The target was a RelE/ParE family toxin from a Flavobacteriales type II toxin-antitoxin system: MPFKIIWTSKSFEDISNIHYYLSEKFSLETANKIIDEIYKAPKTISFLEQFQVDEYRKDCRRIIIRNYKILYHSIENEIYIVRVFNTFQHPIKSL

The starting design was a 65-residue minibinder: NNEEKEEIDLGKGFSMVVQPNAVDRGDLSGVYFRANAKSSTKVFMKALRLFIKLKKLAKKAKAKN

In silico complex, binder last:
């Protein structure tokens, strides 16, 4: 069975900020498309160790999609998405 | 702490879990969203819009405290 995905409030805050930025910089259509890709990316997790441990946040693994990093960890076979941020930003922001 | 939680069904296997007393204090750290494999991007965007509304309410509540 696929993993249950839990989006934390912090990850939704990150996504809302990304959506706002993309809407202003490019378009609502582009923002919606990219958020759709971010939402779908964790659904590709088929086993817990599939993606690499993050270099800075060692308690998390990370998915890279476009220029975004999605940080997650698992608790009892549920996947918790804890952060989403632009990889061109300072890595300290992931903490 | 184990404040009372409410689960709000958003449809299509997507739900939001909140602690209303914490939200009244402007604390959204306990809010999370559950999605099973059948959930759709449309419901995810609905949840995002709802979260944005909750953020505005939480910010207003903190400003009063």
């Amino acid at each position: 069975m696929p993993f249950k995905i839990i989006w934390t409030s912090k990850s939704f805050e990150d996504i809302s900020n990304i959506h706002y930025y993309l809407s202003e910089k490019f378009s609502l259509e582009t923002a919606n498309k990219i958020i759709d890709e971010i939402y779908k990316a964790p659904k590709t997790i088929s086993f817990l160790e599939q993606f690499q441990v993050d270099e800075y946040r060692k308690d998390c693994r990370r998915i890279i999609i476009r220029n975004y990093k999605i940080l997650y960890h698992s608790i009892e076979n549920e996947i918790y998405i804890v952060r989403v941020f632009n990889t061109f930003q300072h890595p300290i922001k992931s903490l | 702490n184990n404040e009372e939680k409410e689960e709000i069904d958003l449809g299509k296997g997507f739900s939001m879990v909140v602690q209303p007393n914490a939200v009244d204090r402007g604390d959204l750290s306990g809010v999370y969203f559950r999605a099973n494999a059948k959930s759709s991007t449309k419901v995810f965007m609905k949840a995002l819009r709802l979260f944005i509304k909750l953020k505005k309410l939480a910010k207003k509540a903190k400003a009063k405290n």

The site combined a target strand, I5 to T8, with a helical surface that included F12, I15, I35 and Y39. In the starting design, the binder's third strand paired with the target strand through backbone hydrogen bonds, its helix lay against the helical surface, and its loops reached target S9, Y39 and K43.

All structures and binding outcomes here were computed, so none should be taken as an experimental finding. Each trial mutated the best design so far, called the incumbent, and was compared with it.

## Trial 1: F51L

The predicted outcome for F51L, measured against the incumbent, was a loss. In the binder helix, F51 had rested against target S9, F12 and E13, whereas the leucine variant could not be placed reliably on the target. Leucine is hydrophobic too, so the size or flat face of the ring probably mattered.

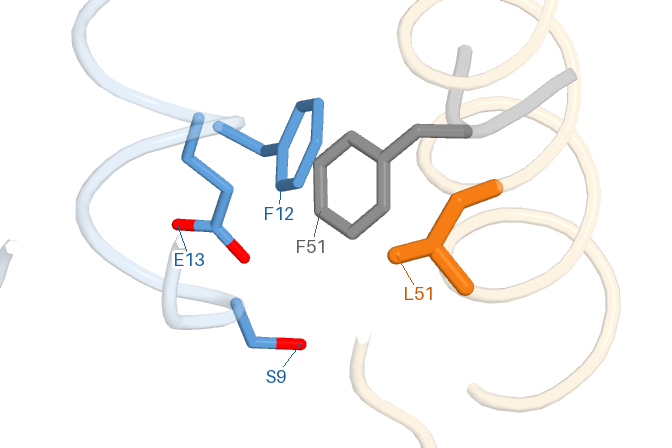
F51L near target S9, F12 and E13, with the old side chain in gray, the new one in orange and target residues in blue. Only one of the repeated predictions is pictured each time, with dashes for its possible hydrogen bonds; a bond that most other predictions lack is treated as absent in the text.

## Trial 2: F44M

With F44M, the design was predicted to roughly match the incumbent, which stayed in place. Helix residue F44 had nestled among target W7, F12, I15, I35 and Y39. Methionine kept F12, I15 and Y39, while binder T41 picked up target I35 and binder S39 lost its backbone hydrogen bond to Y39. A flexible hydrophobic side chain apparently filled this pocket adequately.

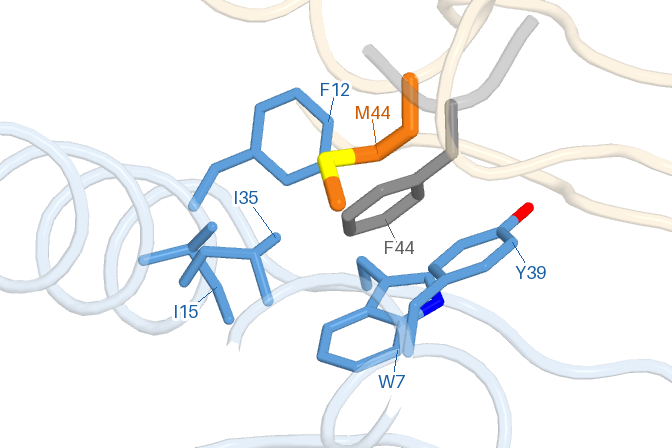
F44M among target W7, F12, I15, I35 and Y39.

## Trial 3: V31Q/L48S

Once V31Q/L48S was present, the binder's modelled hold loosened. Loop residue V31 had made a backbone hydrogen bond with target S9, and helix residue L48 had covered target F12, I15 and S16. No dependable binding arrangement emerged for the variant. A small, polar serine would plausibly cover that patch poorly, but the trial could not separate the two mutations.

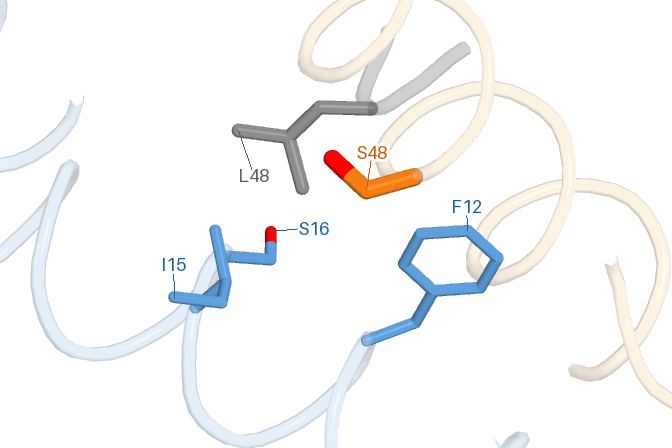
L48S beside target F12, I15 and S16.

## Trial 4: A47Q

The A47Q variant was predicted to bind more weakly than the incumbent. Alanine had sat directly against target F12 from the binder helix, and with glutamine the binder's placement became uncertain. A longer, polar side chain may have been hard to accommodate so near the aromatic ring.

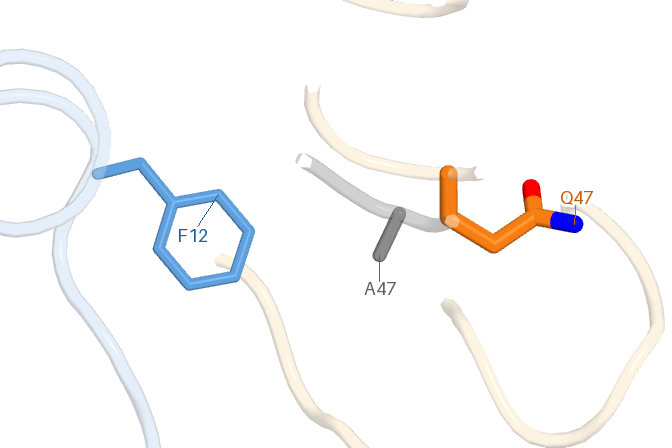
A47Q next to target F12.

## Trial 5: F44P

Compared with the incumbent, F44P produced looser computed binding. The phenylalanine had filled the pocket between target W7, F12, I15, I35 and Y39, and the proline variant gave no trustworthy complex. Unlike methionine, proline has little reach and lacks the backbone NH used in helical hydrogen bonding, so both packing and helix may have suffered.

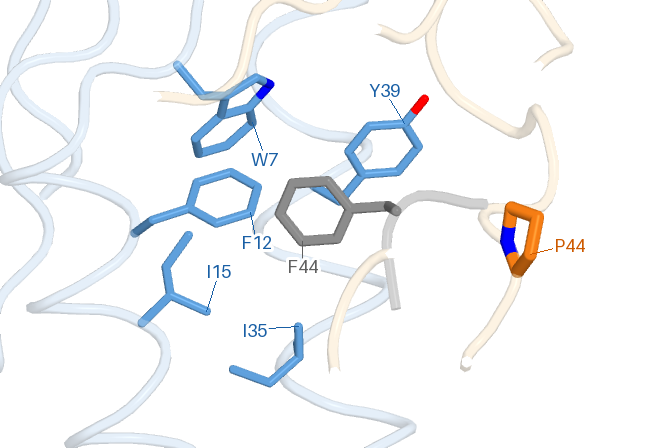
F44P laid onto the earlier design's pose, with target W7, F12, I15, I35 and Y39.

## Trial 6: Q19P

What Q19P did to predicted binding was strengthen it, and this variant became the incumbent. Neither residue at this binder loop position kept up a contact with the target, but binder S29 gained a backbone hydrogen bond to target S9. Proline restricts backbone motion and may have helped indirectly by steadying the loop.

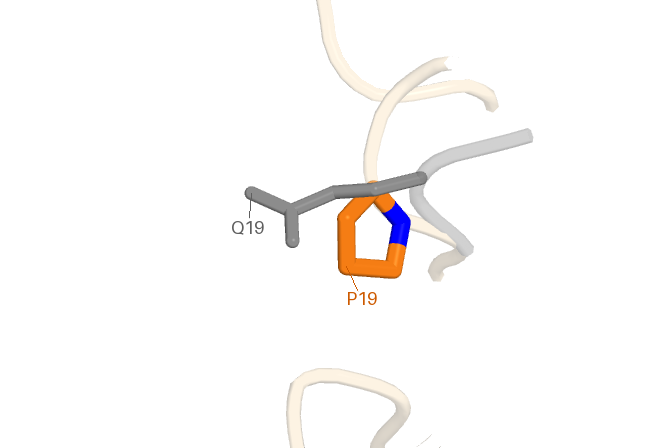
Q19P in the binder, with no target residue near enough to be drawn.

## Trial 7: F14M/S40T

For F14M/S40T, the computed result was a gain, and both mutations were carried forward. On the binder's second strand, F14 had touched target F12 and Y39, while methionine touched only Y39. Loop residue S40 had grazed target Y39 and K43, and threonine grazed Y39 alone. These reduced contacts did not explain the improvement, and neither mutation could be credited separately.

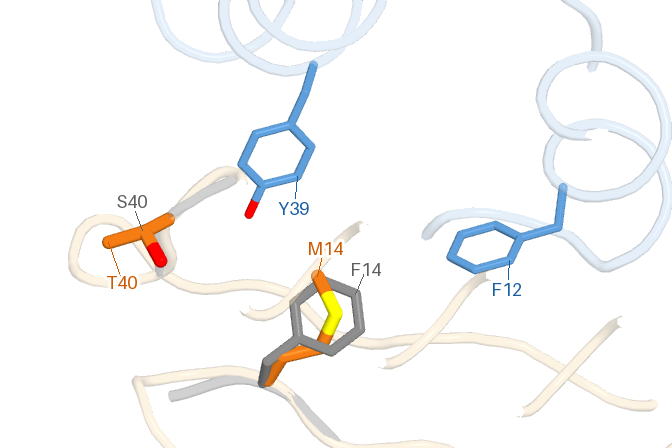
F14M/S40T with target F12 and Y39.

## Trial 8: M14E/T40D

M14E/T40D left the incumbent as the better predicted binder. Binder position 14 traded packing against target Y39 for a hydrogen bond to it, while position 40 still only brushed that residue. Elsewhere, binder M16, F33 and A35 gained packing against target F12, W7 and I5 respectively, and binder L48 lost F12. Placing charge beside a largely hydrophobic surface may have cost more than the new contacts returned, though either mutation could have been responsible.

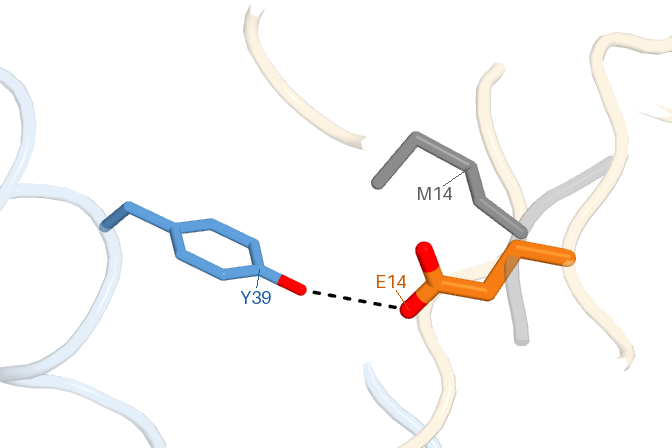
M14E beside target Y39.

## Trial 9: F51D

With F51D in the helix, the binder's predicted grip loosened sharply. The ring had lain across target S9, F12 and E13, and the aspartate variant had no reliable position on the target. Aspartate removed the hydrophobic surface and would have put a negative charge near E13, which could explain why the penalty was large here and more moderate with leucine.

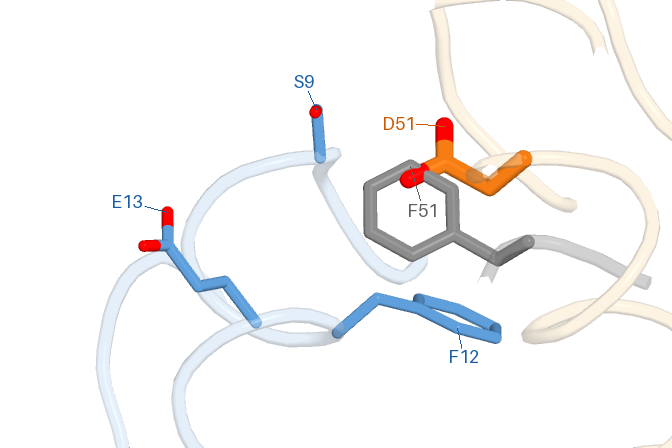
F51D near target S9, F12 and E13.

## Trial 10: K55H

The K55H variant was computed to bind about as strongly as the incumbent and was not kept. Helix residue K55 had leaned on target E13, whereas histidine made no lasting target contact. Binder S39 gained a backbone hydrogen bond to target Y39. The lysine contact therefore seemed dispensable, despite the opposite charges.

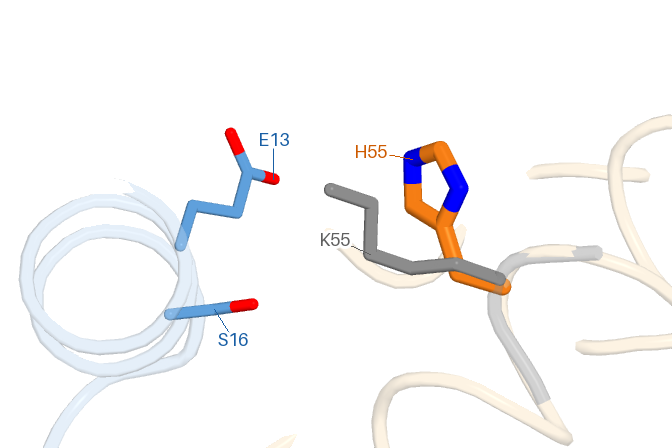
K55H near target E13 and S16.

## Trial 11: V31Q

V31Q alone gave looser predicted binding than the incumbent. Valine had bonded backbone to backbone with target S9, and glutamine made both a backbone hydrogen bond and a side-chain one to that residue. However, binder S29 lost its own bond to S9, and binder M14 came away from target Y39. The added polar contact may have come at the expense of the loop's fit.

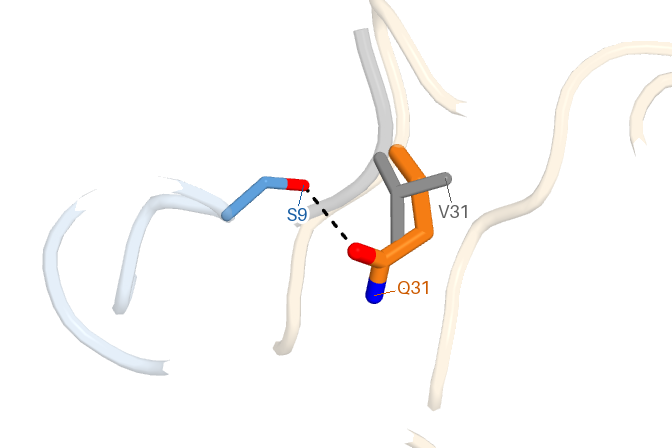
V31Q next to target S9.

## Trial 12: K55M

K55M strengthened modelled binding and gave a new incumbent. Where lysine had packed against target E13, methionine only skimmed E13 and S16. Elsewhere, binder S39 and T40 gained backbone hydrogen bonds to target Y39, while binder M14 lost its contact there. Since histidine had brought no gain, removing lysine was probably not enough. Methionine favors helices and may have helped seat this one, but its direct contacts explained little.

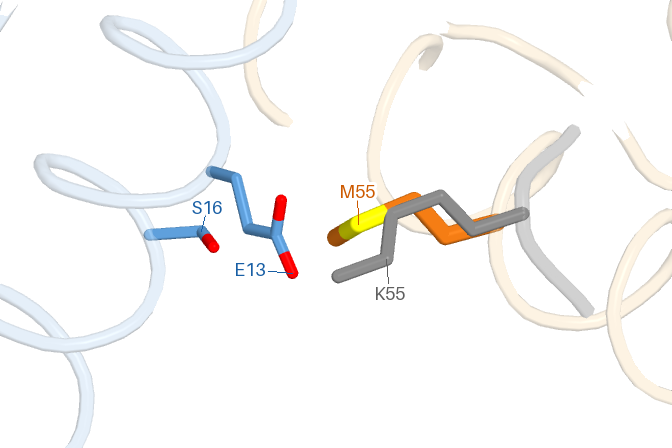
K55M near target E13 and S16.

## Trial 13: S39N/F44Y

Against the incumbent, S39N/F44Y came out as a large predicted loss. Binder loop residue S39 had hydrogen-bonded to target Y39 and K43, and binder F44 had occupied the hydrophobic pocket. The variant's placement was too uncertain to assign new contacts. Asparagine may have disturbed the loop, or the tyrosine hydroxyl may have been buried without a partner, and the trial could not distinguish these.

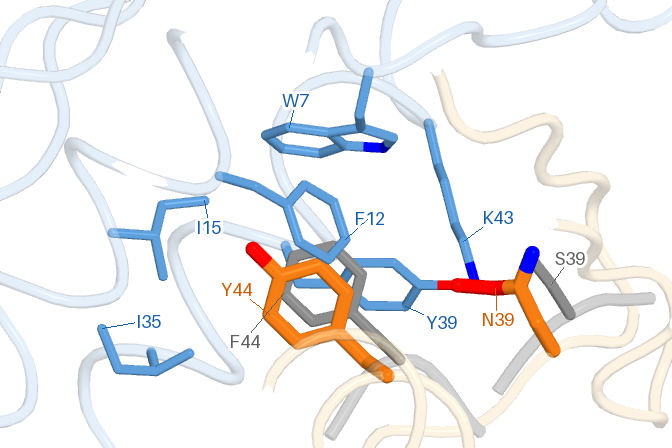
S39N/F44Y with target W7, F12, I15, I35, Y39 and K43.

## Trial 14: Y32W

After Y32W, the incumbent remained the stronger binder in the predictions. On the binder's third strand, tyrosine had rested on target I6, and tryptophan reached both I6 and Y80. Binder M14 regained target Y39 and binder R34 was no longer close to the like-charged target K4, but binder T40 lost its backbone bond to Y39. Most of these changes looked favorable, so the contacts did not readily explain the loss.

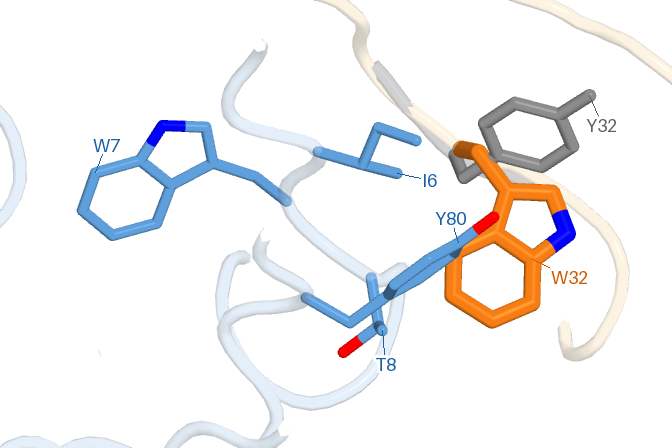
Y32W with target I6, W7, T8 and Y80.

## Trial 15: S39D

With S39D present, the binder's expected hold slackened greatly. Serine had made backbone hydrogen bonds to target Y39 and K43, plus a side-chain bond to Y39. Aspartate instead packed against both and formed a salt bridge with K43. Binder M16 and F33 gained packing against target F12 and W7, while binder A37 lost target P2 and binder T40 lost its bond to Y39. The salt bridge was apparently a poor substitute for the loop's hydrogen bonds.

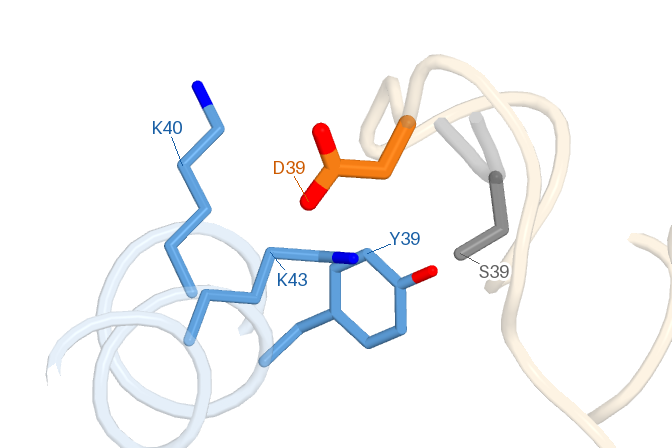
S39D beside target Y39, K40 and K43.

## Trial 16: S29P

The S29P variant was predicted to bind far more weakly than the incumbent. Proline preserved this binder loop position's backbone hydrogen bond to target S9, although binder T40 lost its bond to target Y39. That hardly accounted for so large a drop. Proline may have strained a loop that had to fit against the target.

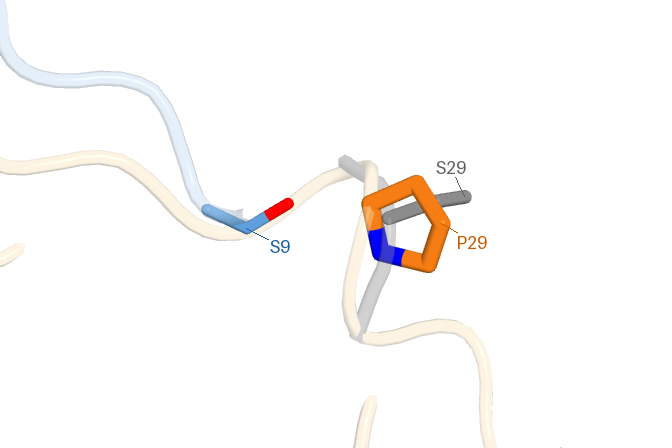
S29P next to target S9.

## Trial 17: R34Y/A47M

Relative to the incumbent, R34Y/A47M produced much looser computed binding. On the binder strand, R34 had touched target I6 and formed a salt bridge with E78, despite lying near the positive K4. Tyrosine packed only against K4. In the binder helix, methionine kept alanine's contact with target F12.

Binder M14 gained target F12 and binder F33 gained W7 and T8, but binder S39 and T40 lost their backbone bonds to target Y39, and binder L48 lost I15. The missing salt bridge, extra bulk under the helix, or both could have been responsible.

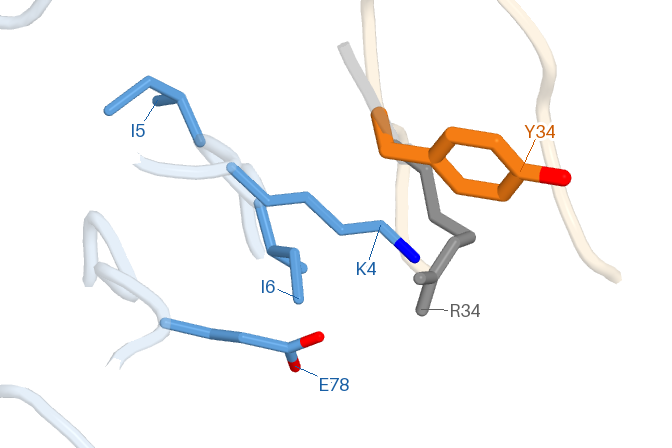
R34Y with target K4, I5, I6 and E78.

## Trial 18: T40D

The effect of T40D was to strengthen predicted binding, and it was kept. Threonine and aspartate both made a backbone hydrogen bond from this binder loop to target Y39, so the contacts offered no explanation. Aspartate often stabilizes the start of a helix and may have done so here. The result also pointed to M14E as the likelier problem in trial 8, although the incumbent had since acquired K55M.

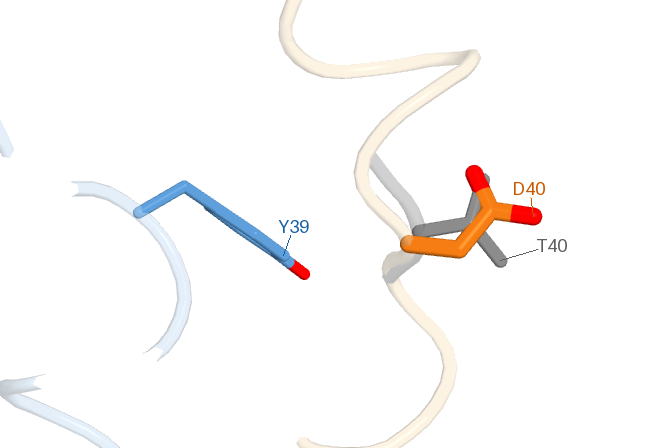
T40D beside target Y39.

## The final design and the target's preferences

The best design overall was the variant from trial 18: NNEEKEEIDLGKGMSMVVPPNAVDRGDLSGVYFRANAKSDTKVFMKALRLFIKLMKLAKKAKAKN

It differed from the start by F14M/Q19P/S40D/K55M and was predicted to bind far better, with a confidently modelled interface.

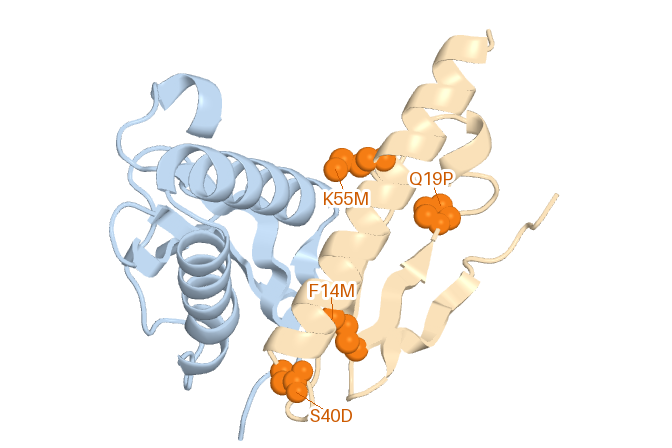
The whole final complex, with the target in pale blue, the binder in pale orange and side chains that differ from the start as orange spheres.

The predictions favored a binder that paired with the target strand and laid a hydrophobic helix face over target F12. Binder F33 and A35 supplied backbone bonds to target W7 and I5, and tyrosine suited binder position 32, over target I6, better than tryptophan. On the binder helix, the preferred residues were phenylalanine or methionine at 44, a small alanine at 47 and an aromatic phenylalanine at 51, with L48 covering target F12, I15 and S16.

Hydrogen bonds anchored both flanks. Binder L28, S29 and V31 held target S9 through their backbones, binder S39 and D40 held target Y39, and binder T41 bonded to target D36. The predictions favored a small, neutral serine at binder position 39 and aspartate at 40. Away from the core, they favored proline at 19 and methionine at 55, while methionine at 14 was supported only as part of a pair.

The binder mutations to avoid, by these predictions, were proline at 29 or 44, glutamine at 31 or 47, aspartate at 39, and leucine or aspartate at 51. M14E, R34Y, S39N, F44Y, A47M and L48S were suspect but never tested alone. Extra contacts were a poor guide, as several variants that added them lost loop hydrogen bonds and ranked lower. The favored designs kept the hydrophobic core and those bonds intact and varied the residues around them.